User: Which surface of this transcriptional regulator does this antibody Fv cover?

Target: MGGLMHSTTTAFTHRGYLLNCAPARASDGSFQPYVVISRSSDGELVANRFFPSDLHFNDEDSAIAHARDWAVRWIDASSLTI

Starting design: VH: EVKLLESGGGLVQPGGSQKLSCAASGFNFSKFFMSWVRQAPGKGLEWIGEIDFDGSLKNYTPSLKDKFIISRDNAKNTLYLQMSKVRSEDTALYYCARERKNAFDYWGQGTTLTVSS VL: DIVMTQAAFSNPVTLGTSASISCRSSKSVVLSNGKTVLYWYLQKPGQSPQLLIYQLSNRYSGVPDRFSSSGSGTDFTLRISRVEAEDVGVYYCAQQYDAPMTFGGGTKLEIK

This is the structural model for those sequences.
Amino acid sequence: MGGLMHSTTTAFTHRGYLLNCAPARASDGSFQPYVVISRSSDGELVANRFFPSDLHFNDEDSAIAHARDWAVRWIDASSLTI
Amino acid sequence: EVKLLESGGGLVQPGGSQKLSCAASGFNFSKFFMSWVRQAPGKGLEWIGEIDFDGSLKNYTPSLKDKFIISRDNAKNTLYLQMSKVRSEDTALYYCARERKNAFDYWGQGTTLTVSS
Amino acid sequence: DIVMTQAAFSNPVTLGTSASISCRSSKSVVLSNGKTVLYWYLQKPGQSPQLLIYQLSNRYSGVPDRFSSSGSGTDFTLRISRVEAEDVGVYYCAQQYDAPMTFGGGTKLEIK
Repeated sequence: MGGLMHSTTTAFTHRGYLLNCAPARASDGSFQPYVVISRSSDGELVANRFFPSDLHFNDEDSAIAHARDWAVRWIDASSLTI
Repeated sequence: EVKLLESGGGLVQPGGSQKLSCAASGFNFSKFFMSWVRQAPGKGLEWIGEIDFDGSLKNYTPSLKDKFIISRDNAKNTLYLQMSKVRSEDTALYYCARERKNAFDYWGQGTTLTVSS
Repeated sequence: DIVMTQAAFSNPVTLGTSASISCRSSKSVVLSNGKTVLYWYLQKPGQSPQLLIYQLSNRYSGVPDRFSSSGSGTDFTLRISRVEAEDVGVYYCAQQYDAPMTFGGGTKLEIK
């Protein structure tokens, strides 16, 4: 293990949903935000969301935060009663 | 009952502009992603793009992103497609579709855009 | 872009027999949670598309159980047992794994 050890967390919970925010990798090695939202109780896929193709981050944590913040806002606004 | 009704199609000159509308009813429009999908005569389905519940996230087919602008007015339960610099290959039936459970579960009847000289 | 490939025509079938429609993706469409974002739509003559199957193998509400779908991460099959006259139309597979969302070219179901 070289350099600083990261305990990078890509999965979060919010109001009964599991948010898997593991980014996609672009061809240049940058990180593209991505999120998979499922219901925690039974694992049902609620949504997966990709972001504009020109939205890239040099560090993984920034891409994770972008996707997480969007997903939290969407859950809060939509009530996900669908 | 979920209903989606497209309008605003018709005959347009090459190089011109057109704005299509999709009136939504029977569901809480402001909570759903919406998409536009088109179908050229005798051809298959082509996804144009999508817009999130409040308009802050938009995704497009890359070749169309500089020509077409998706917008929504949640107070009017209406989805829009602004098209510019239209060409003959933009002639198609244009559908709006609601996204739920990661699928297009309701489609409108479509509105036809015809680009001719 | 993920390319979705379908033959333009199925082999013609006799009413009451089974039909299969194939779809292939150029890339895996399996999410990190193991769900496959592969969809089937039917467009009956003169109608808008309608959702048949979501997330690989789940029938949408109101779709008869004679429709089923299975597959791997890149190879998919829609099977229709006991084909009826109302099943005539063009069947599209679609993926929602990456932008742009893409459809196959459509497979026309033909009845003898």

Model: It covers a strand and its flanking loops, from Glu44 to Pro52, and a helix bearing Trp70, Arg73 and Trp74. All structures and outcomes here are computed predictions, and real binding may differ. Binder residues carry VH or VL, and the rest are the target's. Numbering runs sequentially along each chain, not by an antibody scheme.

User: Summarise the binding consequence of aspartate in place of VH Phe33, which rests against Arg49 and Trp70.

Model: Enhanced binding is predicted, making this mutant the current lead. The CDR-H1 aspartate forms a salt bridge with Arg49 and a hydrogen bond with Trp74, although VH Glu99 loses its own bridge to Arg49. A small polar group probably suits this charged spot better than a ring.

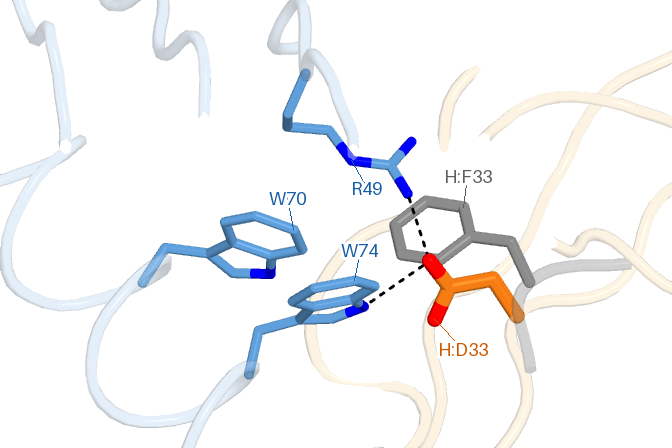
Aspartate in place of VH Phe33 beside Arg49, Trp70 and Trp74, with the old side chain gray, the new one orange and target residues blue. These views use one predicted model apiece and draw its polar contacts as dashes; the text goes by what most predictions agree on, which may be fewer bonds.

User: What is the expected effect of isoleucine in place of VH Leu57, tyrosine in place of VL Lys35 and glutamine in place of VL Asp98?

Model: The leucine touches Arg49, Phe51 and Trp70, the lysine meets Leu45, and the aspartate grazes Phe50. The set is expected to enhance binding, and all three are carried forward. Isoleucine adds Pro52, while glutamine remains peripheral. The CDR-L1 tyrosine lies along Gly43 to Leu45 and hydrogen-bonds to the Gly43 backbone. That broader coverage may help, but no substitution is isolated.

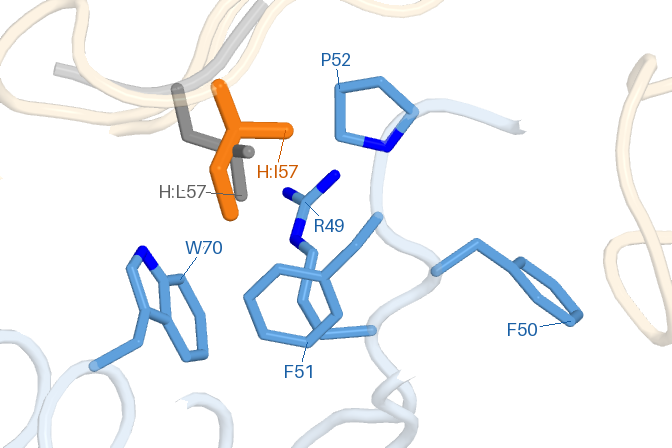
Isoleucine in place of VH Leu57, near Arg49, Phe51, Pro52 and Trp70.

User: Do phenylalanine in place of VH Asp33, leucine in place of VH Ile57 and proline in place of VL Ala99 undermine the current lead?

Model: The aspartate pairs with Arg49, the isoleucine sits against Phe51 and Trp70, and the alanine touches Phe50. Yes, they severely undermine predicted binding. Leucine and proline keep those partners, but phenylalanine trades the salt bridge for packing. Reversing the earlier favorable substitution likely contributes.

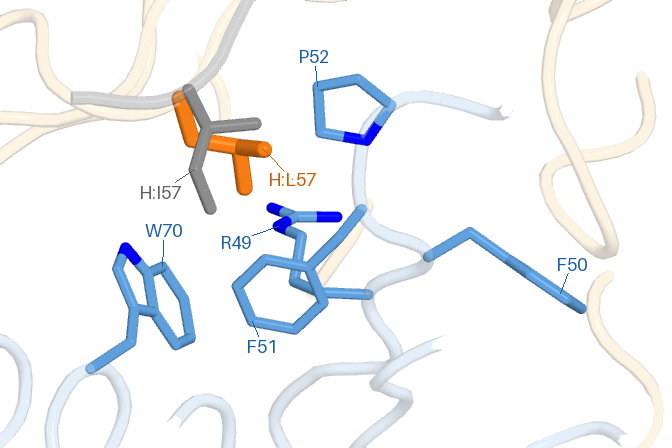
Leucine in place of VH Ile57, near Phe51 and Trp70.

User: Does a mutant with leucine in place of VL Val37, alanine in place of VL Gln96 and arginine in place of VL Tyr97 outperform the current lead?

Model: The valine and tyrosine only skim the area around Asn48, to which the glutamine's backbone hydrogen-bonds. Yes, it is predicted to bind better, and it becomes the current lead. Leucine settles against Leu45 and Asn48, and both CDR-L3 positions now bond to Asn48 through their backbones. Together they may fit that residue more snugly.

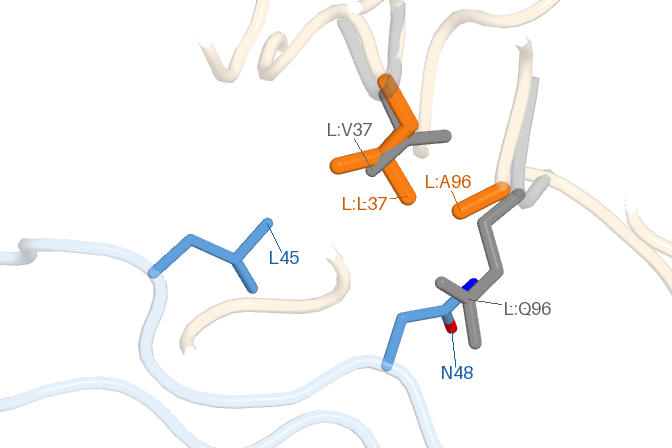
Alanine in place of VL Gln96 and leucine in place of VL Val37, beside Leu45 and Asn48.

User: Can tyrosine in place of VL Arg97, whose backbone bonds to Asn48, be regarded as beneficial?

Model: No, it is predicted to be inconsequential, so arginine stays. Tyrosine makes the same backbone bond, suggesting that the main chain matters more here than the side chain.

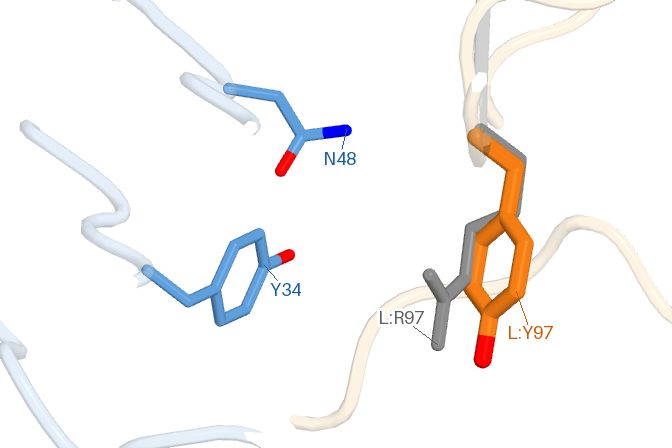
Tyrosine in place of VL Arg97, near Tyr34 and Asn48.

User: What happens to binding with tryptophan in place of both VH Asp54 and VH Ser56, and methionine in place of VL Ala99?

Model: The aspartate pairs with Arg73, the serine brushes Trp70 and Arg73, and the alanine meets Phe50. Predicted binding decreases sharply. The tryptophans lean on Arg73 and His66, and methionine keeps Phe50. Salt bridges disappear at Arg73 and between VH Glu99 and Arg49, and the added bulk apparently cannot compensate.

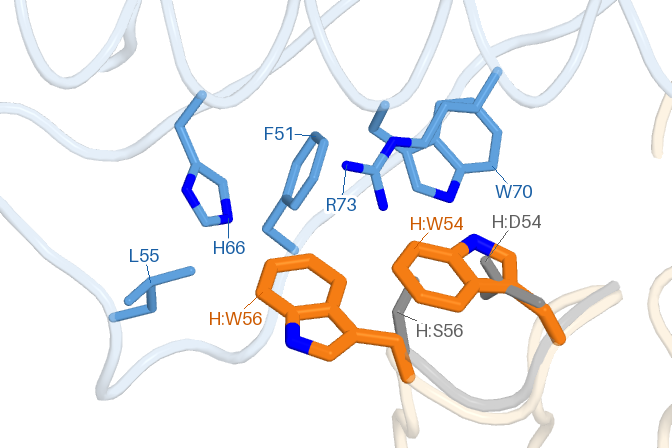
Tryptophan in place of VH Asp54 and VH Ser56, near His66, Trp70 and Arg73.

User: Summarise the consequence of glutamine in place of VH Phe53, glutamate in place of VH Ser56 and isoleucine in place of VL Ala96.

Model: The phenylalanine covers Arg73, Trp74 and Ala77, the serine grazes that helix, and the alanine's backbone bonds to Asn48. Greatly reduced binding is predicted. Glutamine hydrogen-bonds to Trp74 and Ser78, and isoleucine keeps the backbone bond. Glutamate pairs with Arg73, but VH Asp54 stops doing so. The new polar contacts may be poor compensation for the ring.

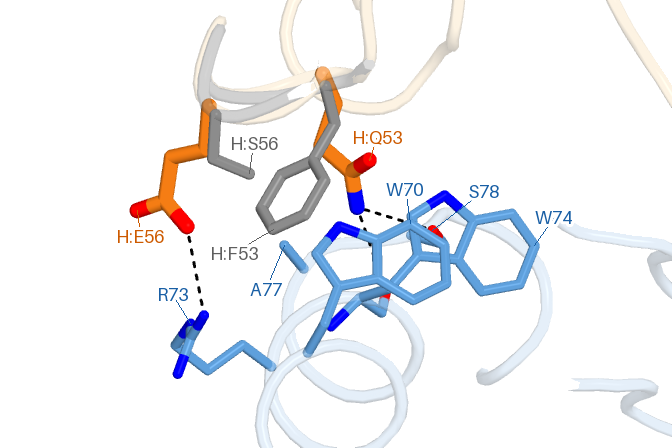
Glutamine in place of VH Phe53 and glutamate in place of VH Ser56, beside Arg73, Trp74 and Ser78.

User: What effect is expected from glutamate in place of VH Phe53, aspartate in place of VH Ser56 and glutamine in place of VH Glu99?

Model: The ring lies on the helix, the serine at its edge, and VH Glu99 bridges to Arg49. These are expected to diminish binding greatly. The new glutamate hardly reaches Trp74, and the other two make no lasting contact. Losing both aromatic packing and a charge pair is the likely cost.

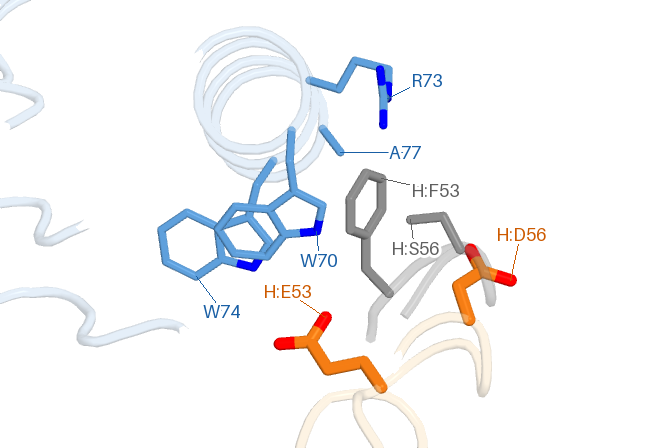
Glutamate in place of VH Phe53 and aspartate in place of VH Ser56, near Arg73, Trp74 and Ala77.

User: Do leucine in place of VH Ile57, tyrosine in place of VH Arg100 and lysine in place of VL Tyr35 undermine the current lead?

Model: The isoleucine touches Arg49, Phe51 and Trp70, the arginine has no stable partner, and VL Tyr35 bonds to the Gly43 and Leu45 backbones. Yes, modelled binding suffers badly. Leucine retains the packing and the new tyrosine stays unengaged, while lysine only touches Leu45. The lost backbone bonds may matter, as might an indirect effect on CDR-H3.

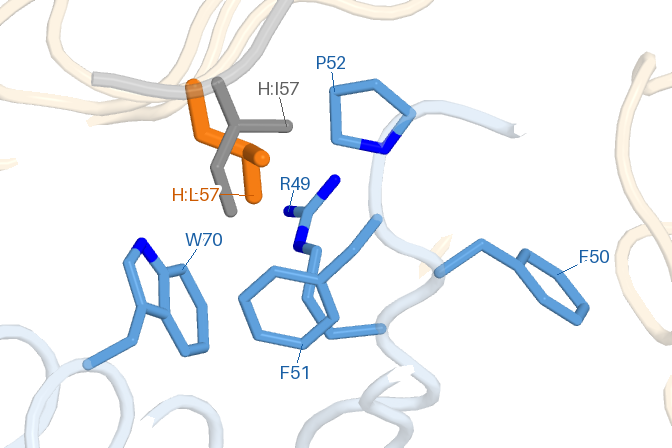
Leucine in place of VH Ile57, beside Arg49, Phe51, Pro52 and Trp70.

User: Does leucine in place of VL Ala99, which touches Phe50, outperform the current lead?

Model: No, they are predicted to perform alike, and alanine stays. Leucine also meets only Phe50, so its extra carbons seem to add little.

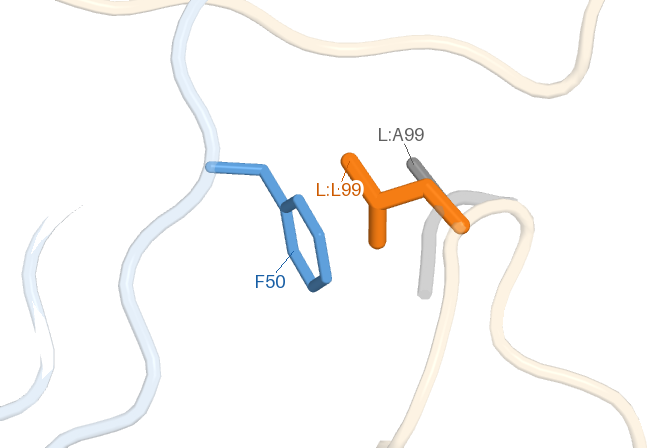
Leucine in place of VL Ala99, beside Phe50.

User: Are glutamine in place of VH Asp33, valine in place of VH Lys101 and leucine in place of VL Met101 beneficial?

Model: The aspartate engages Arg49 and Trp74, the lysine pairs with Glu44, and the methionine skims Phe50. No, they are predicted to be highly detrimental. Glutamine holds only a hydrogen bond to Arg49, valine rests on Leu45 and Val46, and leucine remains marginal. VH Glu99 also releases Arg49, so the combined loss of salt bridges is a plausible cause.

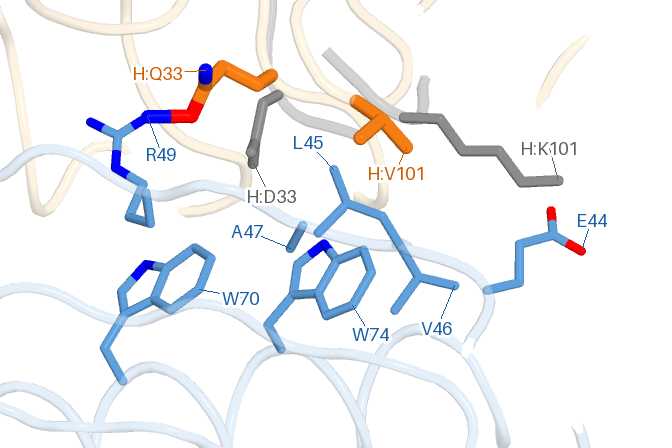
Valine in place of VH Lys101 and glutamine in place of VH Asp33, near Glu44, Leu45 and Arg49.

User: What happens with phenylalanine in place of VH Asp52, valine in place of VH Ile57 and glutamate in place of VL Ala99?

Model: The aspartate hydrogen-bonds to Trp70, the isoleucine spans Arg49, Phe51 and Trp70, and the alanine meets Phe50. Computed binding decreases steeply. Phenylalanine takes up the isoleucine's partners, valine touches Phe51 and Pro52, and glutamate stays on Phe50. Hydrogen bonds to Trp70 and, from VH Asp33, to Trp74 vanish, perhaps because the ring disturbs this polar cluster.

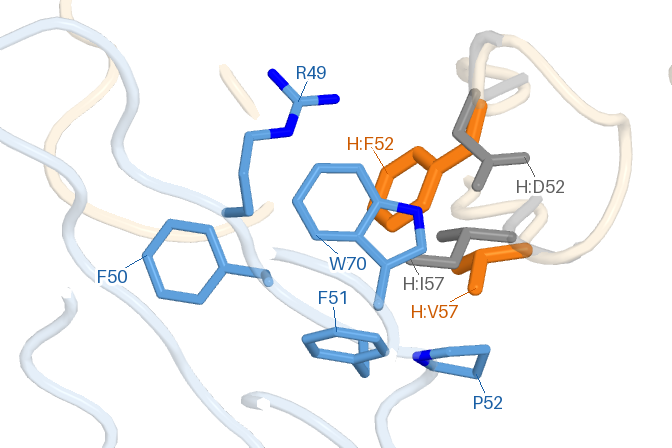
Valine in place of VH Ile57 and phenylalanine in place of VH Asp52, near Arg49, Phe51 and Trp70.

User: Summarise the consequence of glutamate in place of VH Asp52, lysine in place of VH Ser56 and threonine in place of VL Leu31.

Model: The aspartate bonds to Trp70, the serine brushes Arg73, and the leucine covers Val36, Leu45 and Asn48. Much weaker binding is predicted. Glutamate keeps the Trp70 bond and adds a bridge to Arg49, but lysine brings positive charge near Arg73, and threonine retains only Val36. Repulsion and thinner packing may outweigh the gain.

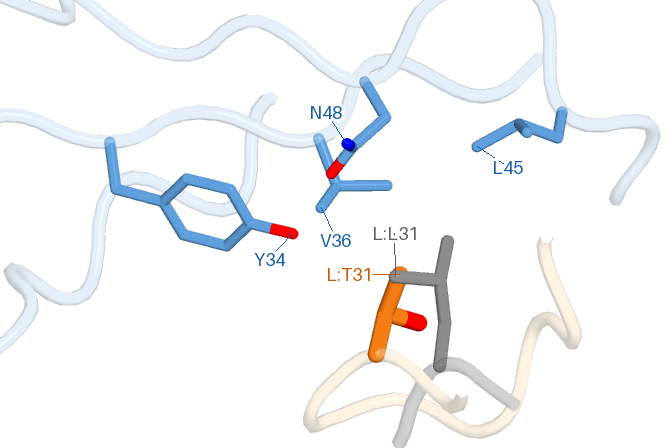
Threonine in place of VL Leu31, near Val36, Leu45 and Asn48.

User: What is the expected effect of proline in place of VH Asp52, arginine in place of VH Lys101 and threonine in place of VH Asn102?

Model: The existing residues make polar contacts with Trp70, Glu44 and the Asn48 backbone, respectively. The mutant is expected to diminish binding substantially. Proline and threonine offer packing without those hydrogen bonds. Arginine still pairs with Glu44 but approaches the similarly charged Arg39. Any of these could contribute.

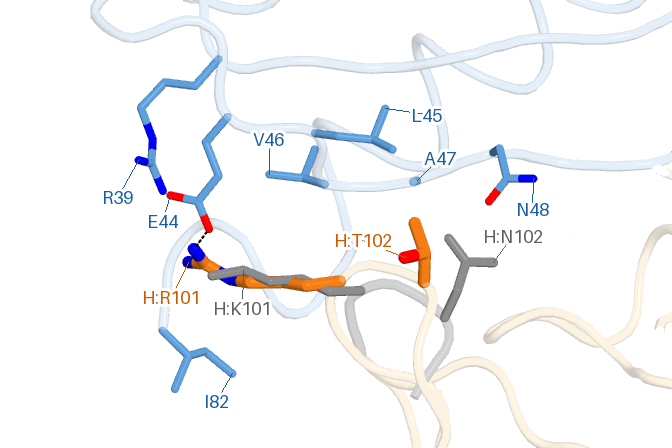
Arginine in place of VH Lys101 and threonine in place of VH Asn102, near Arg39, Glu44 and Asn48.

User: Do tryptophan in place of VH Asp33, glutamate in place of VH Ile57 and asparagine in place of VL Tyr35 undermine the current lead?

Model: The aspartate and isoleucine both contact Arg49, and the tyrosine grips the Gly43 to Leu45 loop. Yes, they heavily undermine predicted binding. Tryptophan spreads over Ala47, Arg49, Trp70 and Trp74, glutamate pairs with Arg49 and bonds to His66, and asparagine merely touches Leu45. The new contacts apparently cannot replace the loop's hydrogen bonds and the bridges from VH Asp33 and VH Glu99.

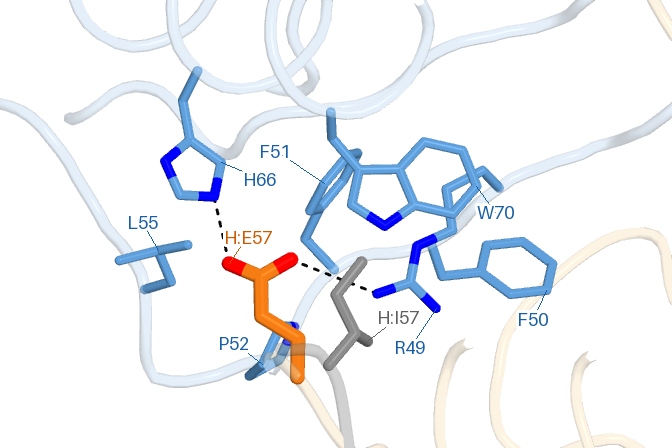
Glutamate in place of VH Ile57, near Arg49, Phe51 and His66.

User: Does a mutant with tyrosine in place of VH Asp33, serine in place of VL Tyr35 and tyrosine in place of VL Leu37 outperform the current lead?

Model: The aspartate holds Arg49 and Trp74, while both VL residues lie against Leu45. No, it is predicted to underperform by a wide margin. No reliable bound arrangement emerges, so contacts cannot explain the result.

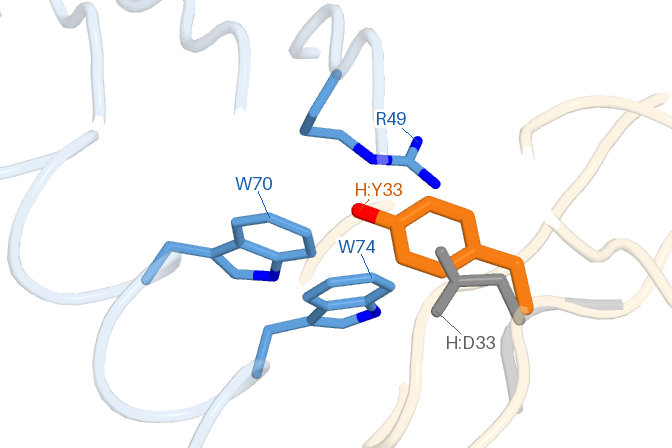
Tyrosine in place of VH Asp33, overlaid on the current lead's pose beside Arg49, Trp70 and Trp74.

User: Can serine in place of VH Asp33, glutamate in place of VH Asp54 and isoleucine in place of VL Leu31 be regarded as beneficial?

Model: The aspartates pair with Arg49 and Arg73, and the leucine covers Val36, Leu45 and Asn48. No, they make little predicted difference, and the current lead stays. Serine hydrogen-bonds to Arg49, glutamate preserves the Arg73 bridge, and isoleucine keeps Val36 and Leu45. The VH Lys31 backbone also gains a bond to Trp74. Being small and polar may therefore matter more than charge at VH position 33.

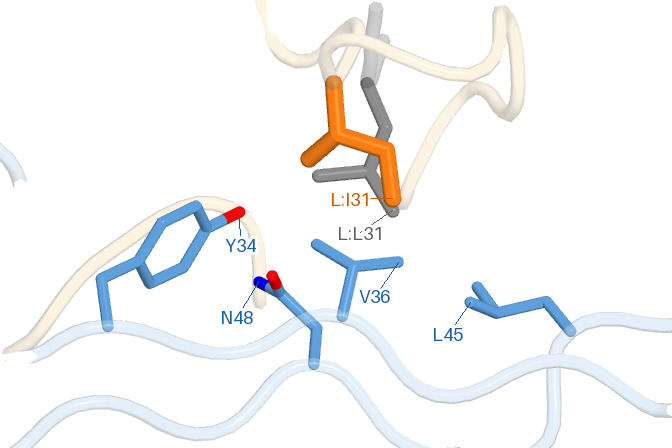
Isoleucine in place of VL Leu31, near Val36, Leu45 and Asn48.

User: What happens with proline in place of VH Ile57, glycine in place of VH Lys101 and isoleucine in place of VL Tyr35?

Model: VH Ile57 touches Arg49, Phe51 and Trp70, the lysine pairs with Glu44, and the tyrosine bonds to the backbone on either side of Glu44. Predicted binding decreases drastically. The mutant's placement is too uncertain to assign contacts or a cause.

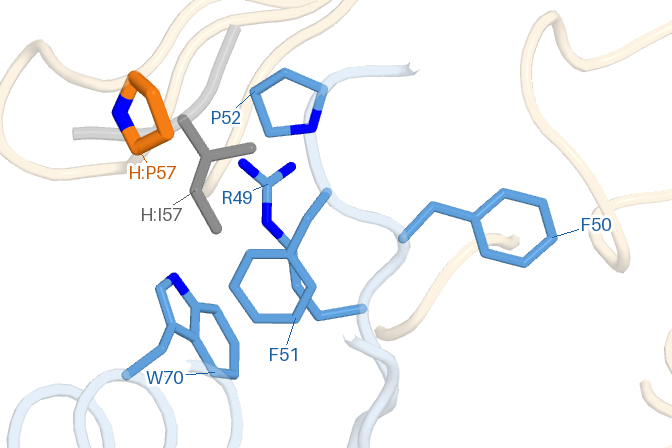
Proline in place of VH Ile57, near Arg49, Phe51 and Trp70.

User: Which design comes out best, and what does this target want from a binder?

Model: The best design is: VH: EVKLLESGGGLVQPGGSQKLSCAASGFNFSKFDMSWVRQAPGKGLEWIGEIDFDGSIKNYTPSLKDKFIISRDNAKNTLYLQMSKVRSEDTALYYCARERKNAFDYWGQGTTLTVSS VL: DIVMTQAAFSNPVTLGTSASISCRSSKSVVLSNGYTLLYWYLQKPGQSPQLLIYQLSNRYSGVPDRFSSSGSGTDFTLRISRVEAEDVGVYYCAQARQAPMTFGGGTKLEIK

It carries VH Asp33 and VH Ile57, with VL Tyr35, VL Leu37, VL Ala96, VL Arg97 and VL Gln98. It is predicted to bind far better than the start, through a confidently modelled interface.

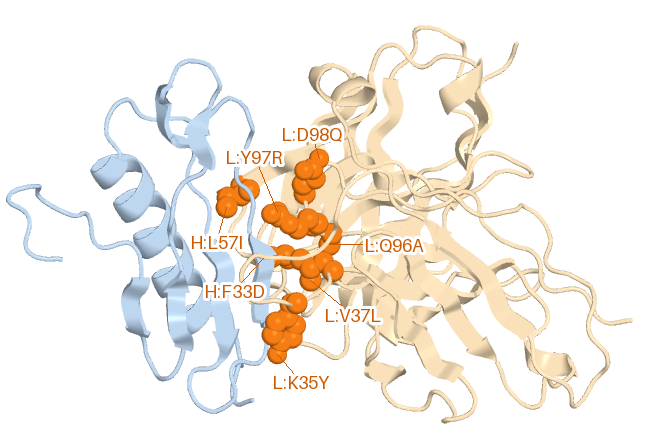
The whole final complex, with the target pale blue, the binder pale orange and side chains that differ from the start as orange spheres.

The predictions favor acidic partners for the target's arginines: VH Asp33, VH Glu50 and VH Glu99 around Arg49, and an acid at VH position 54 for Arg73. Only the gain from VH Asp33 is isolated, and serine there is tolerated in one combination. Along the helix, they favor a hydrogen bond from VH Asp52 to Trp70, flanked by aromatic VH Phe53 and aliphatic VH Ile57.

Across the strand and loop, they favor VH Lys101 opposite Glu44, aliphatic side chains at VL positions 31 and 37 around Leu45, and VL Tyr35 for both packing and hydrogen bonding. VH Asn102 and the CDR-L3 backbone hold Asn48, while VL positions 97 and 99 allow some variation.

They disfavor rings at VH positions 33, 52 and 54, polar replacements for VH Phe53, positive charge near Arg73 or Arg39, and removal of VL Tyr35. Most of these cautions come from combined substitutions, so each one's share remains uncertain.